# Substitutions in a minibinder against YqjC

The target was the periplasmic protein YqjC from Enterobacterales.

Target sequence: MTFKKTVLLAVTVASLGMMSAAANAAAVTCASKQQSIEEQIQYAQQHNNTHRVAGLQKALSEVKSNCTEAGLRADLQKDVKEKQQKVAERQQELSEAQQTGKTDKISKKEKKLVEAQDELKEAQQALGQ

Starting binder: SERKIIKAILIILQQIVLAIIEDIEEDIRELRREGGSRRTRRRIRRLKKILKKLIKLYQYLIVIYVVPYQ

In silico complex, binder last:
């Protein structure tokens, strides 16, 4: 998916929003999702963001109706397995780049490995590991 | 990092759609201040129709991904 001209303005704002998400490393459960949504509703109400309150209330209803702890844990376990496989792939790519002796290729593969390791760490934290 | 990119796109879309909603709401307020002609009332009705769709889209985007405090 390519970025359109309207996205250029929003990319600047999105960078700030992504940085605020790192504060909570707690396991992800249906209960913690509900609590997080309820807190966001209170914040949106205090700021008179009525459209956001309505959207968050809808999201809360969806979680209450459709989220099961067993299903969520299974999804999170699958995600961990996928991230473990991605780390193994990046490790092999780095090994292959090291055999070439080309420092630009090695640096690129090292960066990709670190990114995969961070994604795995995030998936493990969501599962509670 | 594909999931981080998808999250960023959803945050961006939520912000864009909300900004358009707020712009249309201001346009409607401005039209209400300017008059009650048949042409003005028809324009307001058309804008309200678009606004209803955008509010549904905004709420759907939030359901898909709940962005932590903004």
């Amino acid at each position: 998916m390519t970025f359109k001209k309207t996205v250029l303005l929003a990319v600047t704002v999105a960078s700030l929003g992504m940085m605020s998400a790192a504060a909570n490393a707690a396991a992800v459960t249906c209960a913690s999702k509900q609590q997080s949504i309820e807190e966001q509703i209170q914040y949106a109400q205090q700021h008179n963001n009525t459209h956001r309150v309505a959207g968050l209330q809808k999201a809360l209803s969806e979680v209450k109706s459709n989220c099961t702890e067993a299903g969520l844990r299974a999804d999170l376990q699958k995600d961990v397995k996928e991230k473990q496989q991605k780390v193994a792939e990046r490790q092999q790519e780095l090994s292959e780049a090291q055999q070439t002796g080309k420092t630009d290729k090695i640096s690129k593969k090292e960066k990709k490995l670190v990114e995969a390791q961070d994604e795995l760490k995030e998936a493990q934290q969501a599962l509670g590991q | 990092s594909e999931r981080k990119i998808i999250k960023a796109i959803l945050i961006i879309l939520q912000q864009i759609v909300l900004a358009i909603i707020e712009d249309i709401e201001e346009d409607i307020r401005e039209l209400r201040r300017e008059g009650g002609s048949r042409r003005t009332r028809r324009r307001i009705r058309r804008l309200k129709k678009i606004l209803k769709k955008l509010i549904k889209l905004y709420q759907y985007l939030i359901v898909i991904y709940v962005v932590p405090y903004q």

All structures and binding effects described here were computed, and none was measured.

## The binder's helices and the surface around target His51

The first variant, Ile12Met, was predicted to bind slightly or moderately better than the starting design and became the baseline. Neither side chain at this position in the binder's first helix made steady contact with the target. The binder shifted its pose, but the local contacts did not explain the gain.

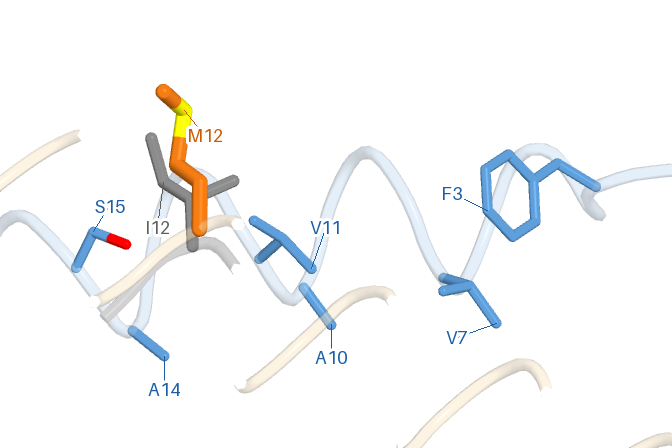
Ile12Met near target Val7, Ala10, Val11 and Ala14, with the old side chain gray, the new one orange and target residues blue. Here and below, any dashes link polar atoms that lie close in one sampled model; some don't hold up in repeat predictions, and the text doesn't count them.

Ile21Leu + Ile62Arg had a strongly negative predicted effect, so the baseline stayed. Binder Ile21 had rested against target His51, while Ile62, in the second helix, had nestled against target Arg52, Gly55 and Leu56. The variant could not be placed reliably. A new arginine beside target Arg52 may have been repelled, although the pair did not show which substitution was responsible.

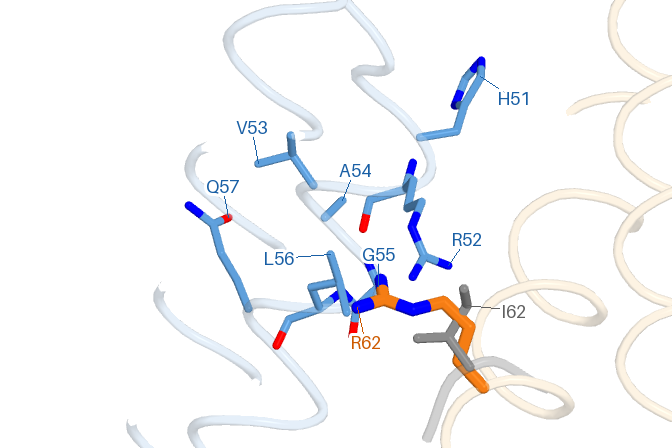
Ile62Arg overlaid on the baseline pose, near target Arg52, Gly55 and Leu56.

Gln59Glu + Ile62Thr underperformed in silico and was dropped. Binder Gln59 had touched target Ala54 and Gly55; glutamate kept Gly55 and formed a salt bridge with target Lys58. Threonine at 62 retained target Gly55 and Leu56 but lost Arg52. As the pose moved, binder Val67 switched its backbone hydrogen bond from target Arg52 to Lys33, and binder Val66 gained packing. The new salt bridge was evidently not enough to make the combination favorable.

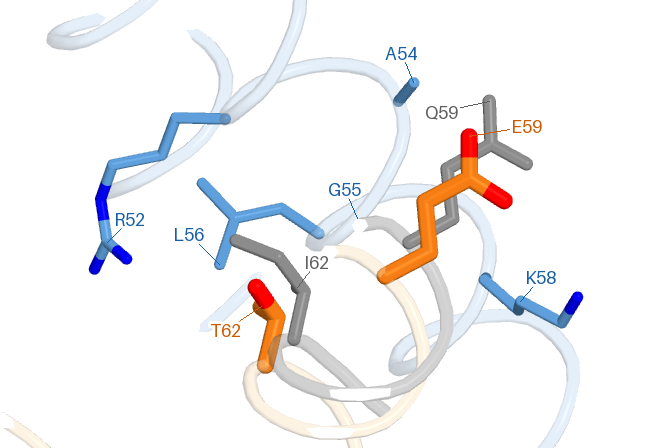
Gln59Glu + Ile62Thr with target Arg52, Ala54, Gly55, Leu56 and Lys58.

Ile20Val left predicted affinity about the same and was not adopted. Neither residue at this first-helix position engaged the target consistently, so trimming a methyl group probably removed little that mattered.

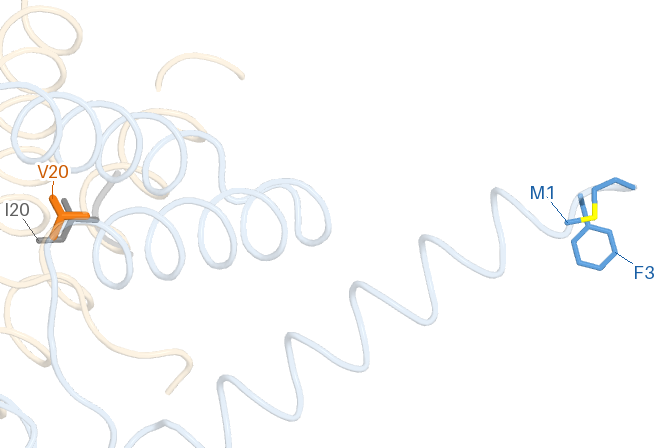
Ile20Val near target Met1 and Phe3.

Glu25Gly was predicted to bind far worse and was rejected. Binder Glu25 had both lain against target His51 and hydrogen-bonded to it, and with glycine there was no dependable model of the complex. Glycine removes the side chain and also favors helices poorly, so either loss could have contributed.

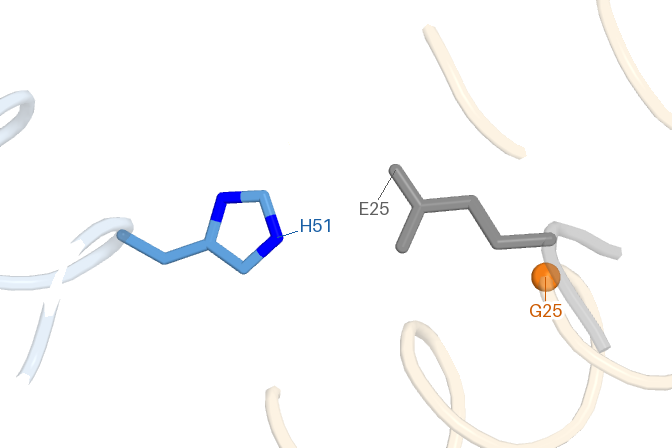
Glu25Gly beside target His51.

Tyr60Phe + Ile62Thr was far inferior by the score, and the baseline held. Binder Tyr60 had no stable target contact, whereas Ile62 had been seated against target Arg52, Gly55 and Leu56. The variant's pose was uncertain. Both threonine-containing variants had now lost ground, which cast suspicion on a smaller, more polar residue at 62, but neither tested it alone.

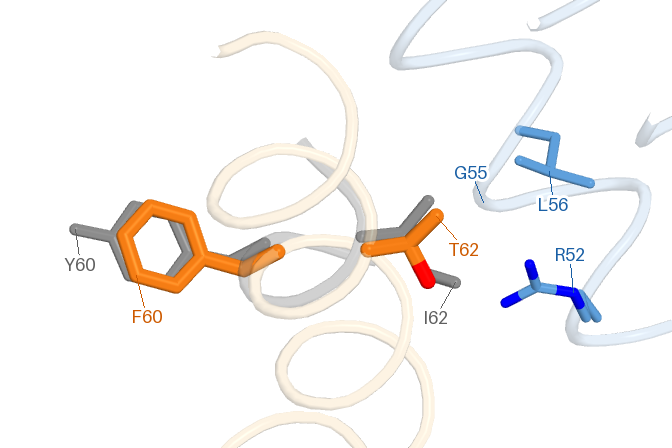
Tyr60Phe + Ile62Thr, with target Arg52, Gly55 and Leu56.

With Gln15Glu, predicted affinity was much lower, and glutamine stayed. In the baseline, this first-helix residue only grazed target Ala14, Ser15 and Met18; the glutamate variant found no convincing placement. The two side chains are nearly the same size, so the likely problem was a charge beside a largely nonpolar stretch of the target.

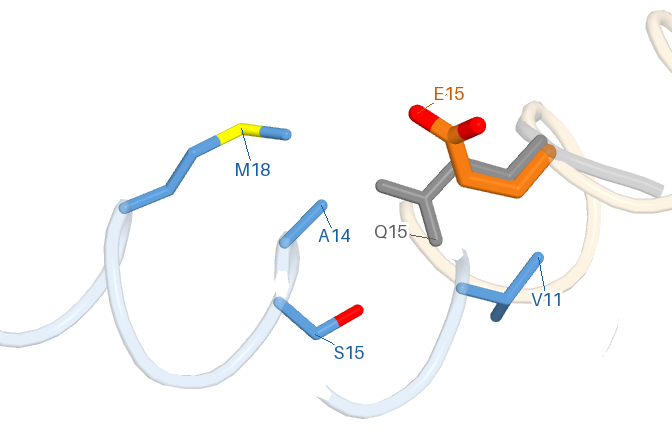
Gln15Glu overlaid on the baseline pose, near target Val11, Ala14, Ser15 and Met18.

## The target helix from His51 to Glu62

Tyr58Asp underperformed badly in silico and was discarded. Binder Tyr58, in the second helix, had laid its ring against target His51 and Arg52, and the variant had no well-defined pose. Aspartate might seem a good partner for arginine, but it is short and probably could not replace the broad surface of an aromatic ring.

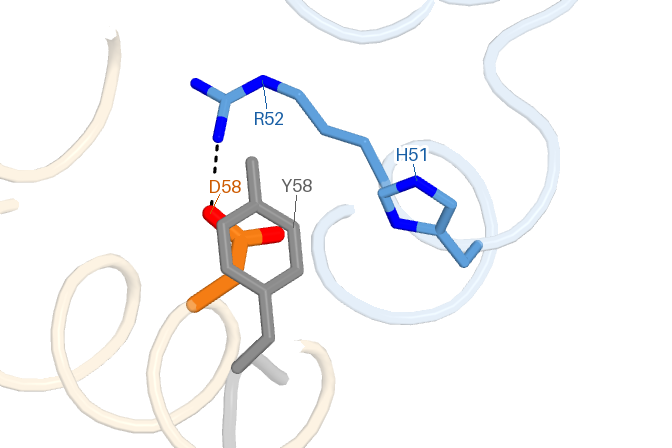
Tyr58Asp beside target His51 and Arg52.

The predicted effect of Ile21Lys was also strongly negative, so isoleucine remained. Its contact with target His51 gave way to a complex that could not be modelled with confidence. Lysine may have disturbed the local nonpolar packing or brought positive charge too near target Arg52.

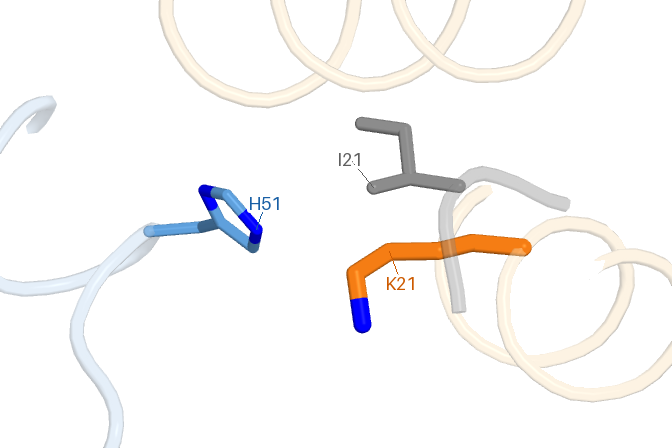
Ile21Lys beside target His51.

Tyr58Trp + Val63Leu was predicted to bind much worse and was set aside. Binder Tyr58 had covered target His51 and Arg52, and Val63 had met target Lys58 and Ala59. No trustworthy pose emerged for the variant. Both substitutions kept the general chemistry while adding bulk, which suggested crowding at one site or both.

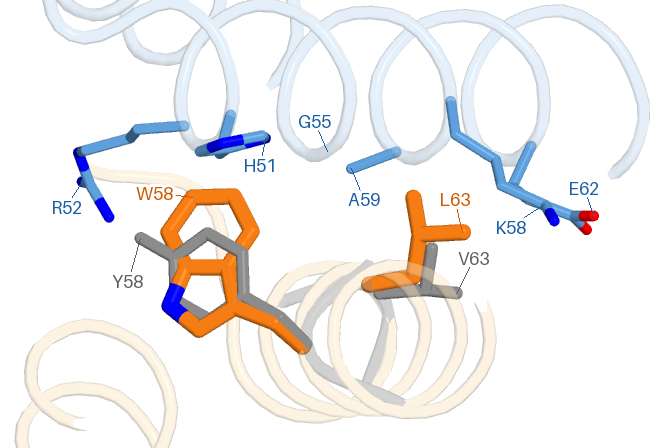
Tyr58Trp + Val63Leu overlaid on the baseline pose, with target His51, Arg52, Lys58 and Ala59.

Ile62Pro was far inferior to the baseline by the score and was not kept. The isoleucine's fit against target Arg52, Gly55 and Leu56 was replaced by an uncertain placement. Proline lacks a backbone NH and tends to kink helices, so it probably distorted the second helix as well as changing the side chain.

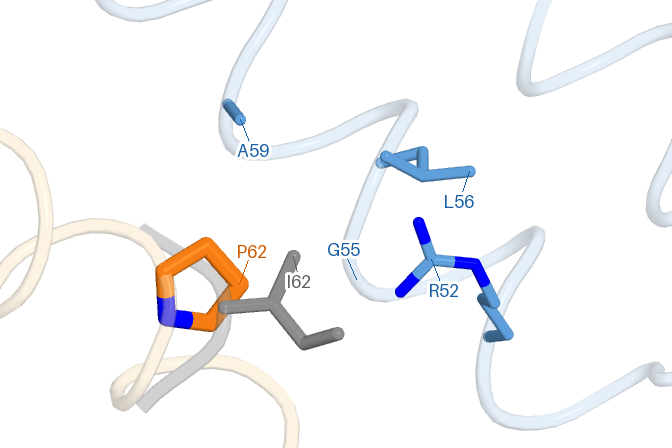
Ile62Pro overlaid on the baseline pose, near target Arg52, Gly55, Leu56 and Ala59.

Ile62Gln likewise gave much lower predicted affinity, leaving the baseline unchanged. It too gave no settled pose, even though glutamine suits helices well. This pointed to the side chain itself: target Gly55 leaves room on the helix surface, and Leu56 and the aliphatic part of Arg52 plausibly favor a nonpolar group there.

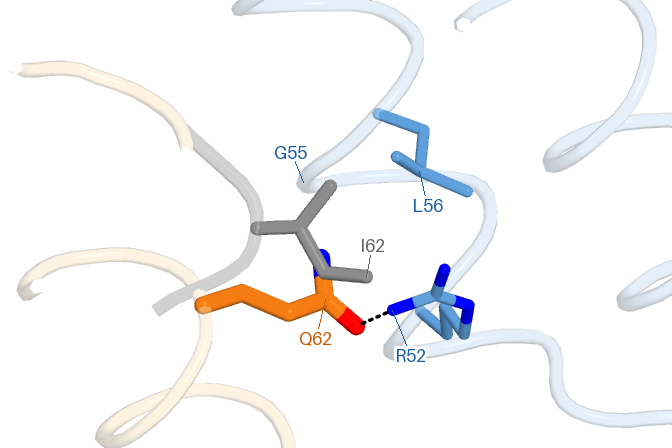
Ile62Gln with target Arg52, Gly55 and Leu56.

## The target's N-terminal segment and neighboring binder positions

Gln15Thr + Ala19Ile outperformed the baseline in silico and replaced it. The original first-helix residues had only brushed the target, Gln15 at Ala14, Ser15 and Met18, and Ala19 at Val7. Now binder Thr15 sat against target Thr12, and Ile19 against target Leu9. Two branched side chains plausibly fitted this hydrophobic segment better, though the pair did not apportion the credit.

The pose also moved. Binder Val66 gained contact with target Ile37 and Ala59, Val67 exchanged its backbone hydrogen bond with target Arg52 for one with Lys33, and Ile21 left target His51. The same changes at Val66 and Val67 had accompanied Gln59Glu + Ile62Thr, so they did not guarantee an improvement.

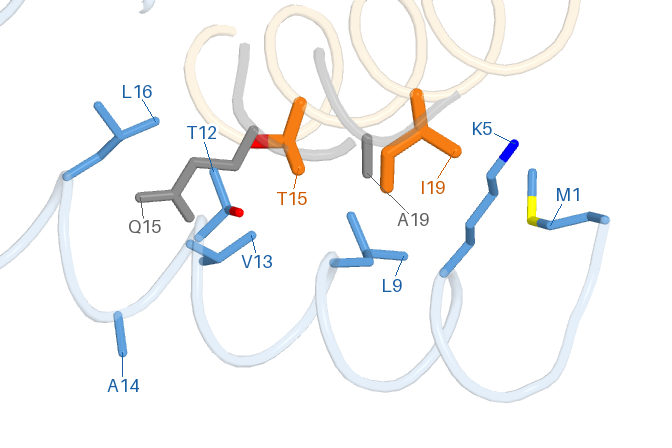
Gln15Thr + Ala19Ile with target Leu9, Thr12, Val13 and Leu16.

Ile62Val + Tyr65Trp was about level by the score, so the baseline was retained. Binder Val62 kept target Gly55 and Leu56 but lost Arg52. Farther along the second helix, Tyr65 had skimmed target Ser20, whereas tryptophan settled against target Met19. Valine's apparent tolerance fitted a nonpolar preference at 62, although the tryptophan could have masked a cost.

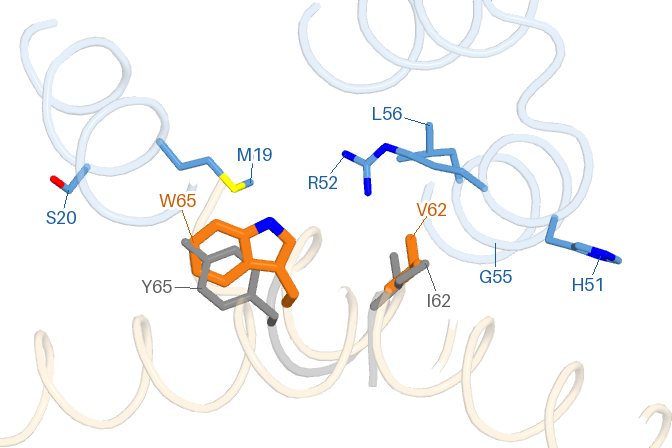
Ile62Val + Tyr65Trp with target Met19, Ser20, Arg52, Gly55 and Leu56.

Glu30Arg had a negative predicted effect and was dropped. Neither residue at this first-helix position had a lasting target contact, so the interface offered no direct explanation. Reversing the charge may have upset the binder's own electrostatics.

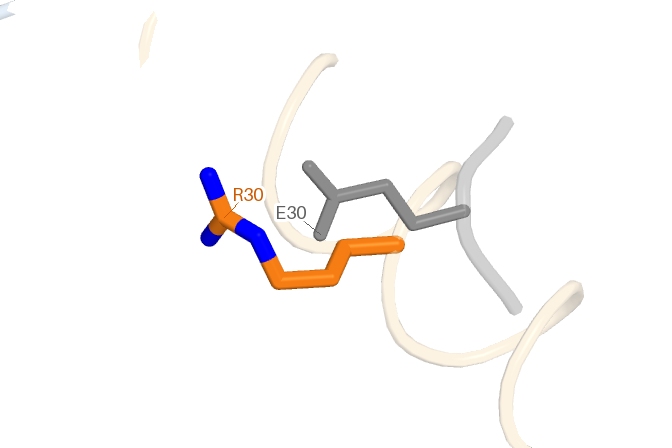
Glu30Arg, with no target residue close enough to be drawn.

Thr15Glu was predicted to bind far worse, and threonine stayed. Binder Thr15 had leaned on target Thr12, while the variant lacked a reliable pose. Glutamate had now fared poorly here in two backgrounds, strengthening the inference that this part of the target disfavored a negative charge.

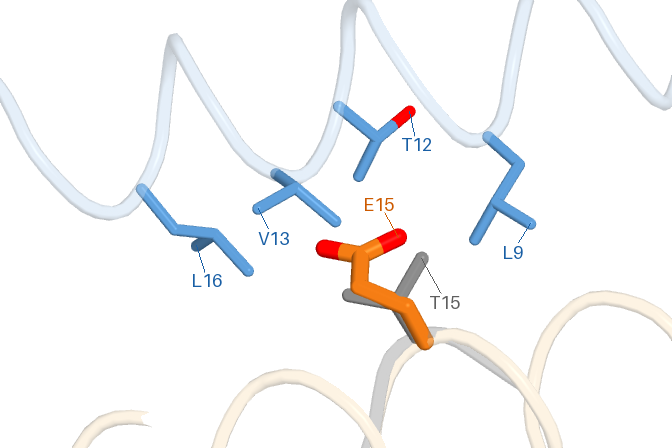
Thr15Glu overlaid on the baseline pose, near target Leu9, Thr12, Val13 and Leu16.

Ile19Ala underperformed in silico, so Ile19 was carried forward. Alanine lost the contact with target Leu9, and the pose shifted. Binder Ile62 lost target Arg52, Val66 lost Ala59, and Val67 lost its hydrogen bond to Lys33. Binder Ile21 regained target His51 and Tyr69 picked up target Tyr43 and Arg52, but these did not compensate. This reversal isolated Ile19 as a contributor when Thr15 was present, probably because it could reach Leu9.

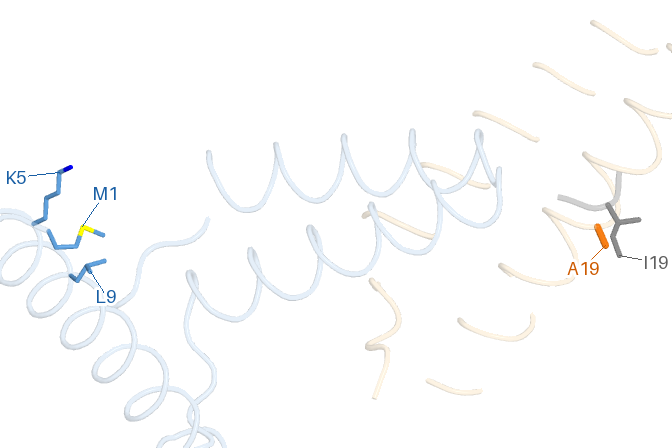
Ile19Ala near target Met1, Lys5 and Leu9.

Leu18Gln gave higher predicted affinity and became the baseline. Binder Leu18 had touched target His51 in the starting design but by now had no steady partner, and glutamine made only glancing contact with target Thr12 and Asn49. Elsewhere, binder Gln14 gained a hydrogen bond to target Arg52, and Gln59 gained one to the backbone of target His51. The benefit may therefore have been indirect, with a polar residue at 18 helping other groups settle.

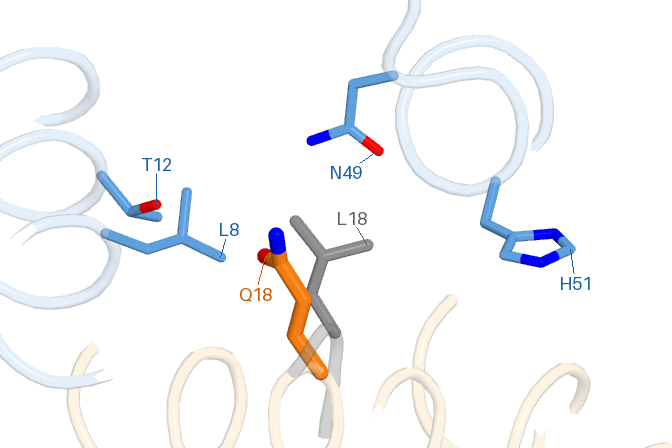
Leu18Gln among target Leu8, Thr12, Asn49 and His51.

Leu13Met had an essentially neutral predicted effect and was not adopted. Neither side chain at this first-helix position held a target contact, consistent with a conservative swap away from the interface.

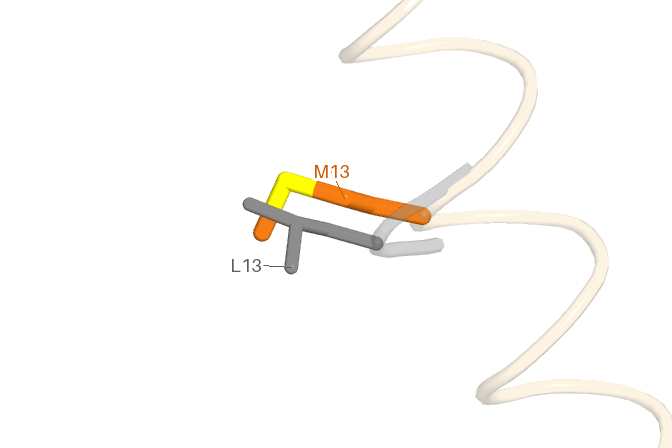
Leu13Met, with no target residue near enough to be shown.

## The interface as a whole

The best design carried Ile12Met + Gln15Thr + Leu18Gln + Ala19Ile. It was predicted to bind far better than the starting design, and its interface was modelled with confidence.

Final binder: SERKIIKAILIMLQTIVQIIIEDIEEDIRELRREGGSRRTRRRIRRLKKILKKLIKLYQYLIVIYVVPYQ

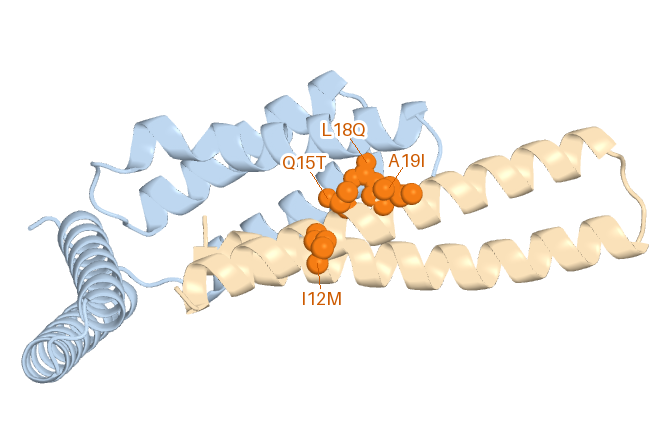
The whole final complex, with the target pale blue, the binder pale orange and the side chains that differ from the start as orange spheres.

The predictions favored a binder that engaged two main surfaces. Along the target's hydrophobic N-terminal segment, binder Ile11 met Leu16, and both Thr15 and Ile19 met Leu9 in the final model. Position 19 did better with isoleucine than alanine, and position 15 with an uncharged residue than glutamate. Binder Asp23 added a salt bridge to target Lys5, and at the binder's tip Ser1 hydrogen-bonded to target Glu119, though neither was varied.

On the target helix beginning near His51, the predictions favored keeping Tyr58 against His51 and Arg52, and a branched nonpolar residue at 62 against Arg52, Gly55 and Leu56. Binder Ile55, Val63, Val66 and Val67 extended that packing. Around it, binder Glu25 and Gln59 hydrogen-bonded to target His51 and Gln14 to target Arg52, while glutamine was preferred to leucine at binder position 18. Met12 was favored too, for reasons the contacts left unclear.

The substitutions to avoid, by these predictions, were glutamate at 15, lysine at 21, glycine at 25, arginine at 30, aspartate at 58, and proline or glutamine at 62. Arginine or threonine at 62 and extra bulk at 58 and 63 also looked unfavorable, but were tested only in pairs.